Engineer: What is the target, and where is the site?

Analyst: It is a methyltransferase from a viral metagenome, possibly just one domain. The site combines its N-terminal strand and loop, neighbouring helices and its C-terminal tail.

Engineer: These are the starting sequences, each numbered sequentially, without antibody numbering.

Target: MKMEGQYTFNNWYIPQRMMDGINRYLDYGVIPGGFLQAVICNDLMEAACRADIENRNNLPAFVAFFYHHTPSGCWGSQEKMLAWHERGGLTCN

Starting nanobody: QVQLQESGGGLVQPGGSLRLSCAASGTTDSEGRRGWYRQAPGKERELVASIISNTLKAYAESVEGRFTISRDNVKNTLYLQMNSLKPEDTAMYYCRDFVSRSWGQGTQVTVSS

Co-folded model of the target and the binder:
Amino acid sequence: MKMEGQYTFNNWYIPQRMMDGINRYLDYGVIPGGFLQAVICNDLMEAACRADIENRNNLPAFVAFFYHHTPSGCWGSQEKMLAWHERGGLTCN
Amino acid sequence: QVQLQESGGGLVQPGGSLRLSCAASGTTDSEGRRGWYRQAPGKERELVASIISNTLKAYAESVEGRFTISRDNVKNTLYLQMNSLKPEDTAMYYCRDFVSRSWGQGTQVTVSS
């Protein structure tokens, strides 16, 4: 998929370099790196600790993205993340 | 439950244009991720375009530059503007609401001389 534009929420944004991992997770269920896993699993402490400076400064955009723009079955806990992975995301099932 | 109704399909010559519409009703978040899939006979259903937010869209490489996804949040309607249509764009086109995982019934697009 070719991306056009950038996700923004108030003054926060998702860095474009993070979108490939997010899209692979959503579309195919590919488990992303530790920061995105922490966000998906609703683990605030781990997300804040694993984030680099840019992602940490934009953490509200990541939260808003999953909350408002993705199925509730793909985020909220490790169990949900693993179930999303097992089903193969949106495109394969 | 979200209900989706596609319209705007039809028969068009190569190089032509069509605009698909998808009206959503029921309990919906009009700003949630929505998209268009297509399925040609004997093929898997594939994602063509999605609008993730008002500032972020995604396109299949085969349609990038030719198709434009948009929406009207007031009418709760998703659009797909299809320009420079090719025979390989022939398929049933489906609207999806990603949050509710709902599908429409589809609208047929046929590109033939």
């Amino acid at each position: 998929m070719k991306m056009e534009g950038q996700y923004t929420f108030n003054n926060w944004y998702i860095p474009q370099r993070m979108m490939d991992g997010i899209n692979r997770y959503l579309d195919y269920g590919v488990i992303p790196g530790g920061f995105l896993q922490a966000v998906i699993c609703n683990d605030l402490m781990e997300a804040a600790c694993r984030a680099d400076i840019e992602n940490r400064n934009n953490l509200p955009a990541f939260v808003a993205f999953f909350y408002h723009h993705t199925p509730s079955g793909c985020w909220g806990s490790q169990e949900k993340m693993l179930a999303w992975h097992e089903r193969g995301g949106l495109t394969c099932n | 439950q979200v209900q989706l109704q596609e319209s705007g399909g039809g028969l068009v010559q190569p190089g032509g244009s069509l605009r698909l519409s998808c009206a959503a009703s029921g309990t919906t978040d009009s700003e949630g991720r929505r998209g268009w899939y297509r399925q040609a006979p004997g093929k898997e259903r594939e994602l063509v375009a999605s609008i993730i937010s008002n500032t972020l869209k995604a396109y299949a490489e085969s349609v990038e530059g030719r198709f434009t996804i948009s929406r009207d949040n007031v009418k709760n309607t998703l659009y797909l503007q299809m320009n420079s249509l090719k025979p390989e764009d022939t398929a049933m086109y489906y609207c999806r609401d990603f949050v509710s995982r709902s599908w429409g019934q589809g609208t047929q697009v046929t590109v033939s001389s």

Analyst: Every structure and outcome here is a model's prediction, untested by experiment.

Engineer: Relative to the starting design, is the nanobody's I52T variant predicted to bind more tightly or more loosely?

Analyst: More tightly, so it becomes the best design so far. This CDR2 isoleucine rests against target F65. Threonine keeps that contact and adds packing and a backbone hydrogen bond with target H69. A smaller, polar residue may suit the histidine's surroundings better.

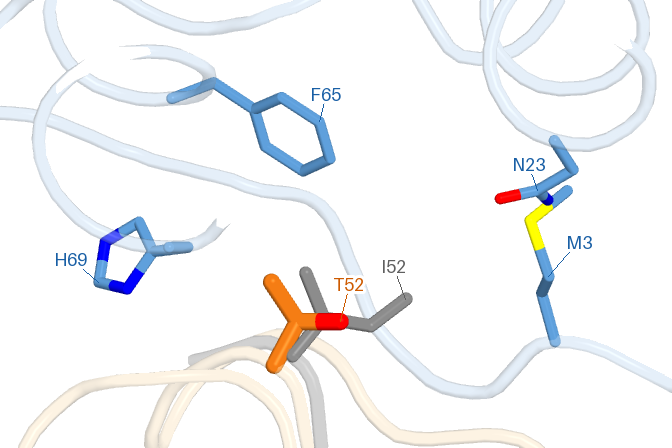
I52T near target F65 and H69, with the old side chain gray, the new one orange and target residues blue. Each close-up shows one of several predicted models, with close polar atoms joined by dashes; only those that persist from model to model count as bonds in the text.

Engineer: Suppose I claim T55N improves on that design. Do the predictions agree?

Analyst: They disagree; it binds far worse. In CDR2, T55 hydrogen-bonds to the backbone of target Q6 through both its main chain and its side chain. Asparagine yields no reliable pose, perhaps because its polar group sits differently.

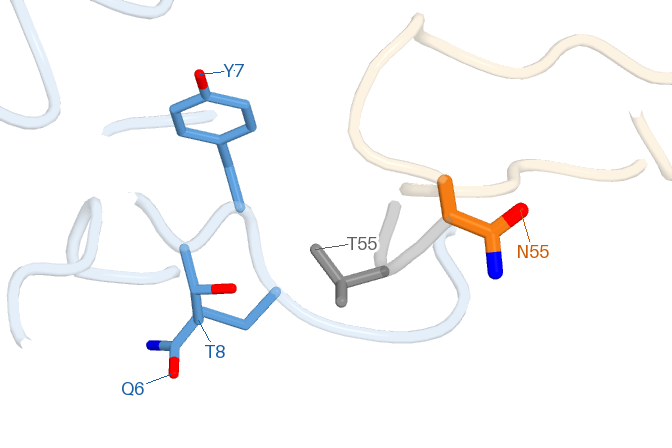
T55N overlaid on the earlier pose, beside target Q6, Y7 and T8.

Engineer: What is the expected effect of V99L?

Analyst: It is expected to diminish binding. This CDR3 valine packs against target P71, while leucine leaves the docking uncertain. The longer side chain may not fit.

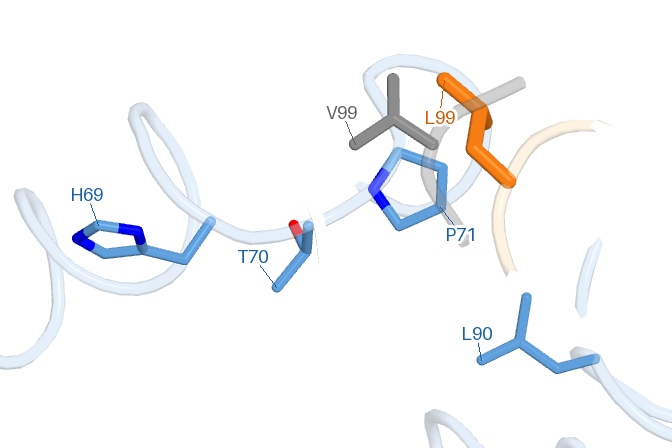
V99L near target H69, T70 and P71.

Engineer: Does T55R improve the predicted affinity?

Analyst: No, it drops sharply. The model cannot settle on a complex. Arginine is long and charged, probably a poor substitute for a short hydroxyl-bearing side chain against target Q6.

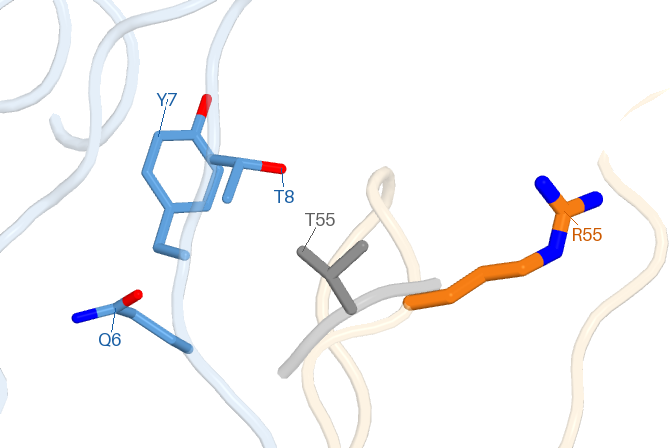
T55R overlaid on the earlier pose, beside target Q6, Y7 and T8.

Engineer: Is L56I modelled as tighter or looser than the best design so far?

Analyst: Much looser. CDR2's L56 lies against target Q6 and Y7, and isoleucine gives no dependable pose. Both are equally large and hydrophobic, so branching close to the backbone is the likely problem.

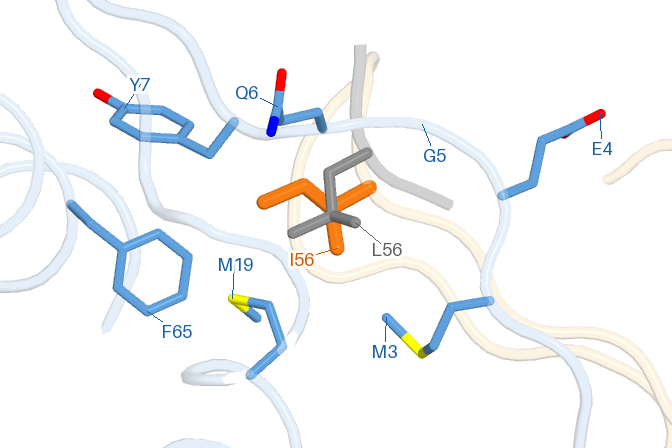
L56I near target M3, Q6 and Y7.

Engineer: Say L56W is the better binder. Agree or disagree?

Analyst: Disagree; it is predicted to bind far worse. No convincing arrangement replaces leucine's packing on target Q6 and Y7. Tryptophan's fused rings may be too wide.

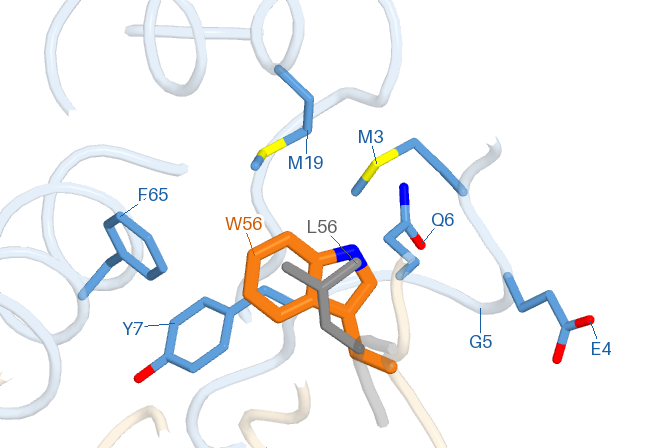
L56W near target Q6, Y7 and M19.

Engineer: What should R101E do to binding?

Analyst: It is expected to enhance it, and joins I52T in the best design so far. CDR3's R101 sits close to target R87, positive against positive. Glutamate forms a salt bridge there and packs against target P71, W84 and L90. Turning repulsion into attraction plausibly explains the gain.

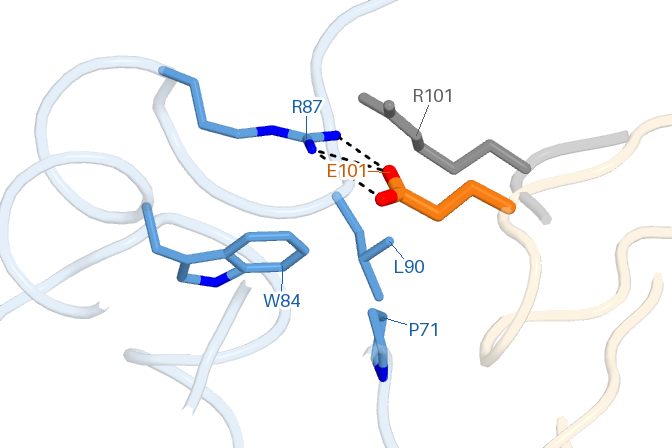
R101E near target P71, W84, R87 and L90.

Engineer: Does E31D raise the computed affinity?

Analyst: No, it holds about steady, so E31 stays. Both CDR1 residues make a backbone hydrogen bond with target H69. The shorter aspartate adds packing there, but a few CDR2 contacts disappear, possibly offsetting it.

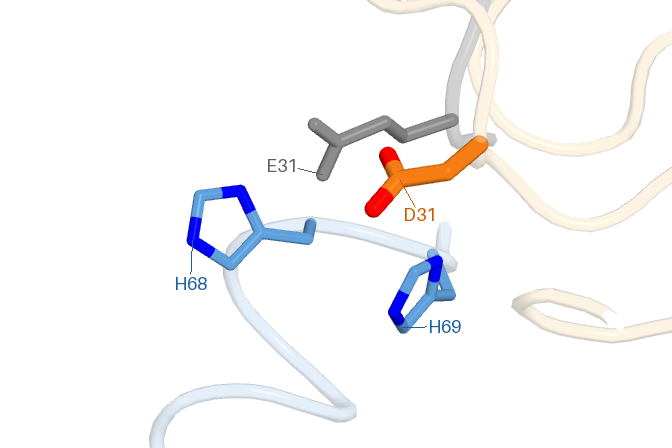
E31D beside target H68 and H69.

Engineer: Does T55G come out tighter or looser?

Analyst: Far looser in the model. Threonine's hydrogen bonds to the backbone of target Q6 and T8 vanish, and glycine only grazes target E4. Binder T52 and S53 also lose contacts, suggesting that threonine steadies the loop.

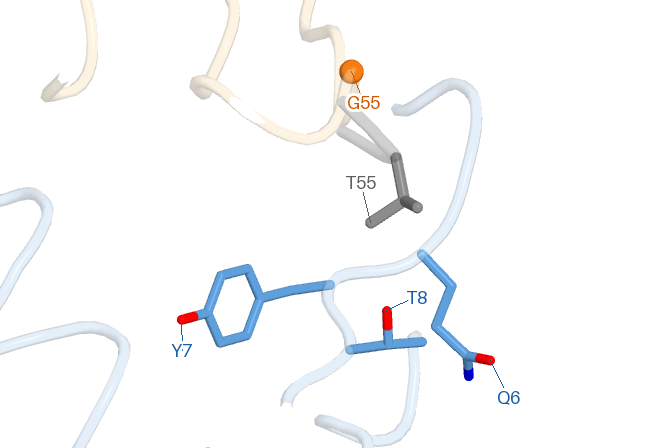
T55G beside target Q6, Y7 and T8.

Engineer: If I claim R33E binds better, do you agree?

Analyst: No; predicted binding is much worse. CDR1's R33 has a salt bridge with target D27 and a main-chain hydrogen bond with target H69. Glutamate gives no trustworthy pose, plausibly because it sets one negative charge near another.

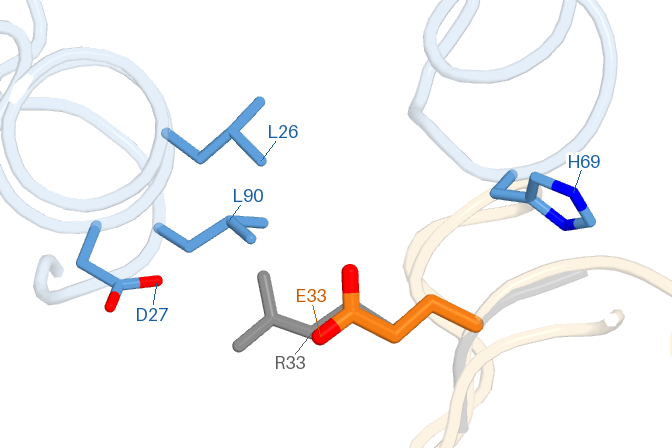
R33E overlaid on the earlier pose, near target D27 and H69.

Engineer: What effect is expected from A58P?

Analyst: A large loss of binding. Like alanine, proline at this CDR2 position touches target M1 and M3, but binder T52 and T55 each lose a hydrogen bond. Its rigid ring may distort the stretch that pairs with the target's strand.

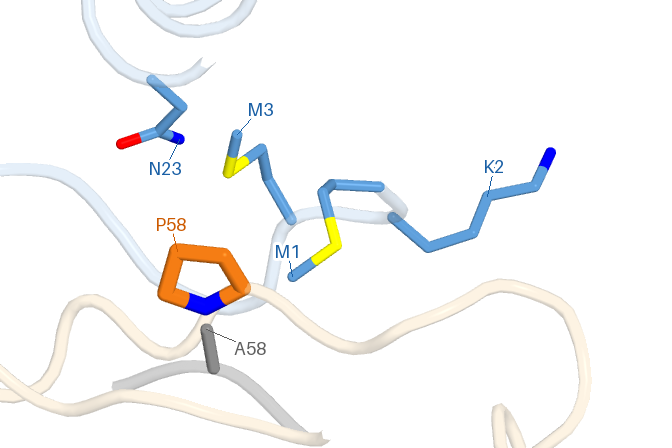
A58P near target M1, K2 and M3.

Engineer: Does A58M improve affinity?

Analyst: Yes, predicted affinity improves, and the best design so far becomes I52T/A58M/R101E. The partners remain target M1 and M3, but a long, flexible, nonpolar side chain may fill the space better. Binder R33 meanwhile trades its salt bridge with target D27 for a backbone hydrogen bond with H69.

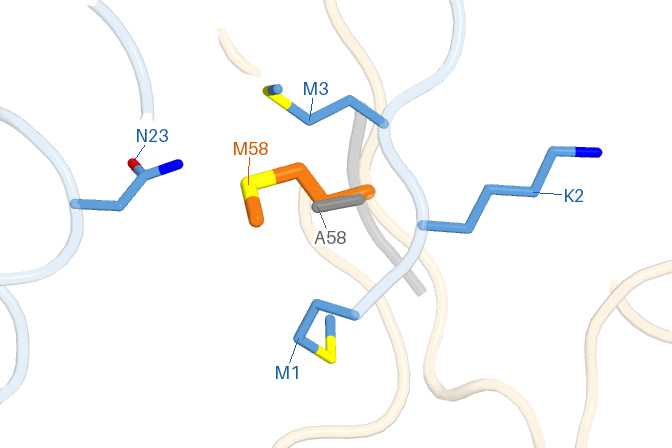
A58M near target M1, M3 and N23.

Engineer: On this new background, is E31D tighter or looser?

Analyst: Neither; modelled affinity is about equal, and E31 stays. Either acid only brushes target H69, so its length seems to matter little.

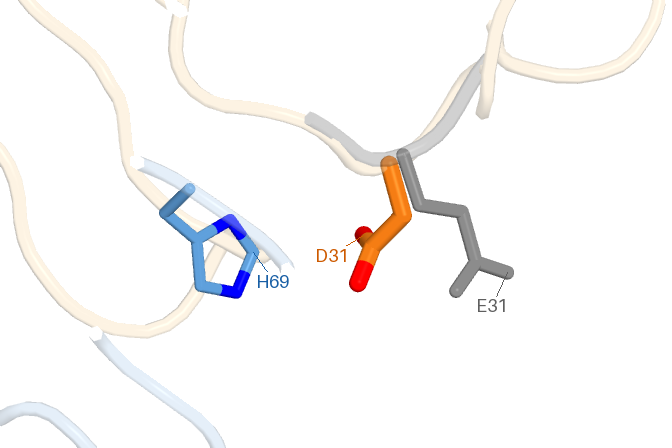
E31D beside target H69.

Engineer: Would the predictions support calling L56V a better binder?

Analyst: No, it binds far worse. Valine still touches target M3, Q6 and Y7, but neighbouring binder T55 loses hydrogen bonds to target Q6 and T8. As with isoleucine, early branching may disturb the backbone pairing.

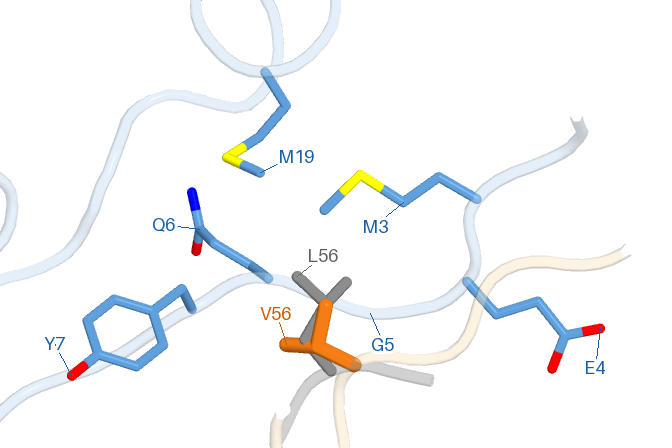
L56V near target M3, Q6 and Y7.

Engineer: What is expected of L56Y?

Analyst: Essentially no effect, so leucine stays. Tyrosine keeps leucine's partners, reaches target M19 and hydrogen-bonds to target N23, while binder R33 and V99 lose packing on target H69. A single ring apparently fits, but extra contacts need not bring a gain.

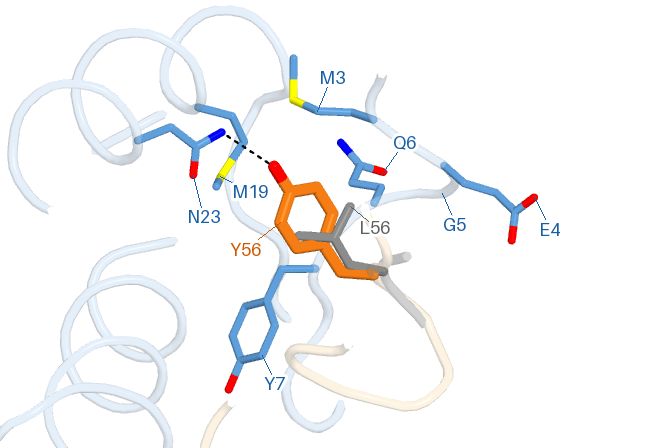
L56Y near target Y7, M19 and N23.

Engineer: Does R33L strengthen predicted binding?

Analyst: No, it weakens it. Leucine still packs against target H69 but loses arginine's backbone hydrogen bond there, and several CDR2 contacts go too. Being neutral may be why it costs less than glutamate near target D27.

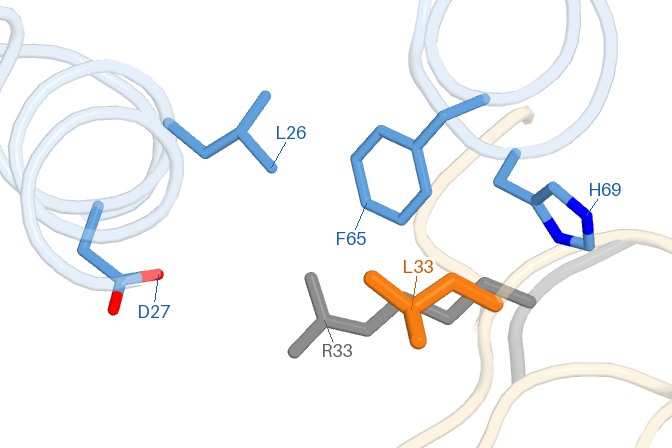
R33L near target D27, F65 and H69.

Engineer: Is T55V a tighter or a looser binder?

Analyst: Looser, by prediction. Valine keeps the main-chain bond with target Q6 and packs against Y7, but lacks the hydroxyl that bonds to the target's Q6 and T8 backbone. It costs less than the other replacements, suggesting that threonine's shape and hydroxyl both count.

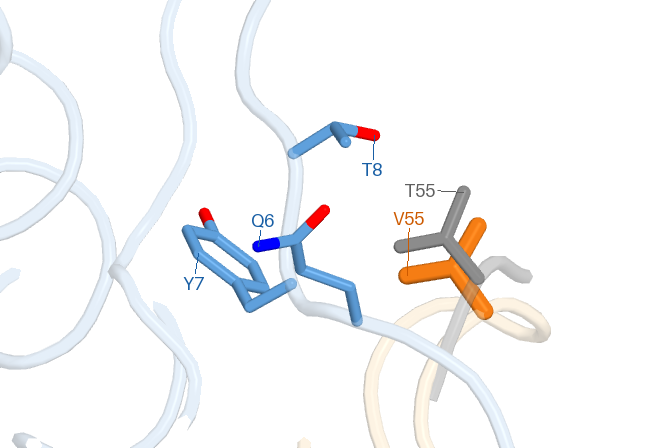
T55V beside target Q6, Y7 and T8.

Engineer: Agree or disagree that G32D binds better?

Analyst: Disagree; it is computed to bind worse. This CDR1 glycine skims target H68 and H69, aspartate skims only H68, and binder R33 loses its backbone bond with H69. Such light contacts explain little, though the loop may need glycine's flexibility.

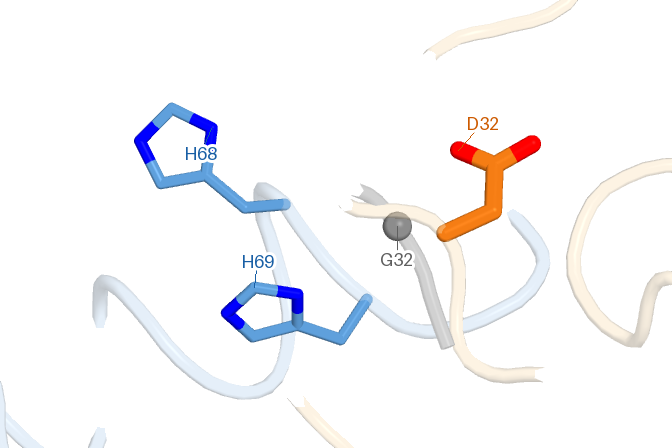
G32D beside target H68 and H69.

Engineer: Which design is best overall?

Analyst: I52T/A58M/R101E, predicted to bind far better than the starting design, with a confidently modelled interface.

Its sequence: QVQLQESGGGLVQPGGSLRLSCAASGTTDSEGRRGWYRQAPGKERELVASITSNTLKMYAESVEGRFTISRDNVKNTLYLQMNSLKPEDTAMYYCRDFVSESWGQGTQVTVSS

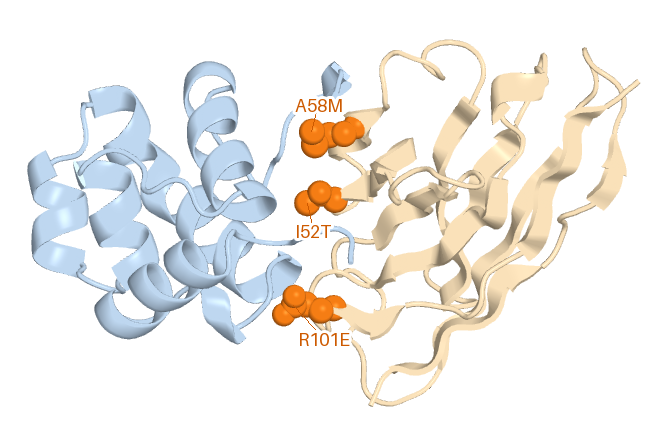
The final complex, with the target pale blue, the binder pale orange and side chains that differ from the start as orange spheres.

Engineer: What does this target want from a binder?

Analyst: The predictions favor a CDR2 that pairs backbone to backbone with the target's N-terminal segment: binder T55, K57 and Y59 with target Q6, E4 and K2. Along that stretch they favor threonine at 55 for its shape and hydroxyl, leucine or tyrosine at 56, and flexible, nonpolar methionine at 58 against target M1 and M3.

Around target F65 and H69, they favor a small polar threonine at binder position 52, glycine at 32, arginine at 33 and compact valine at 99. Binder position 101 does better with an acid facing target R87, while 31 accepts either acid.

They argue against replacing binder T55, and against early branching or tryptophan at 56, proline at 58, leucine at 33 or 99, an acid at 32 or 33, and a positive charge beside target R87.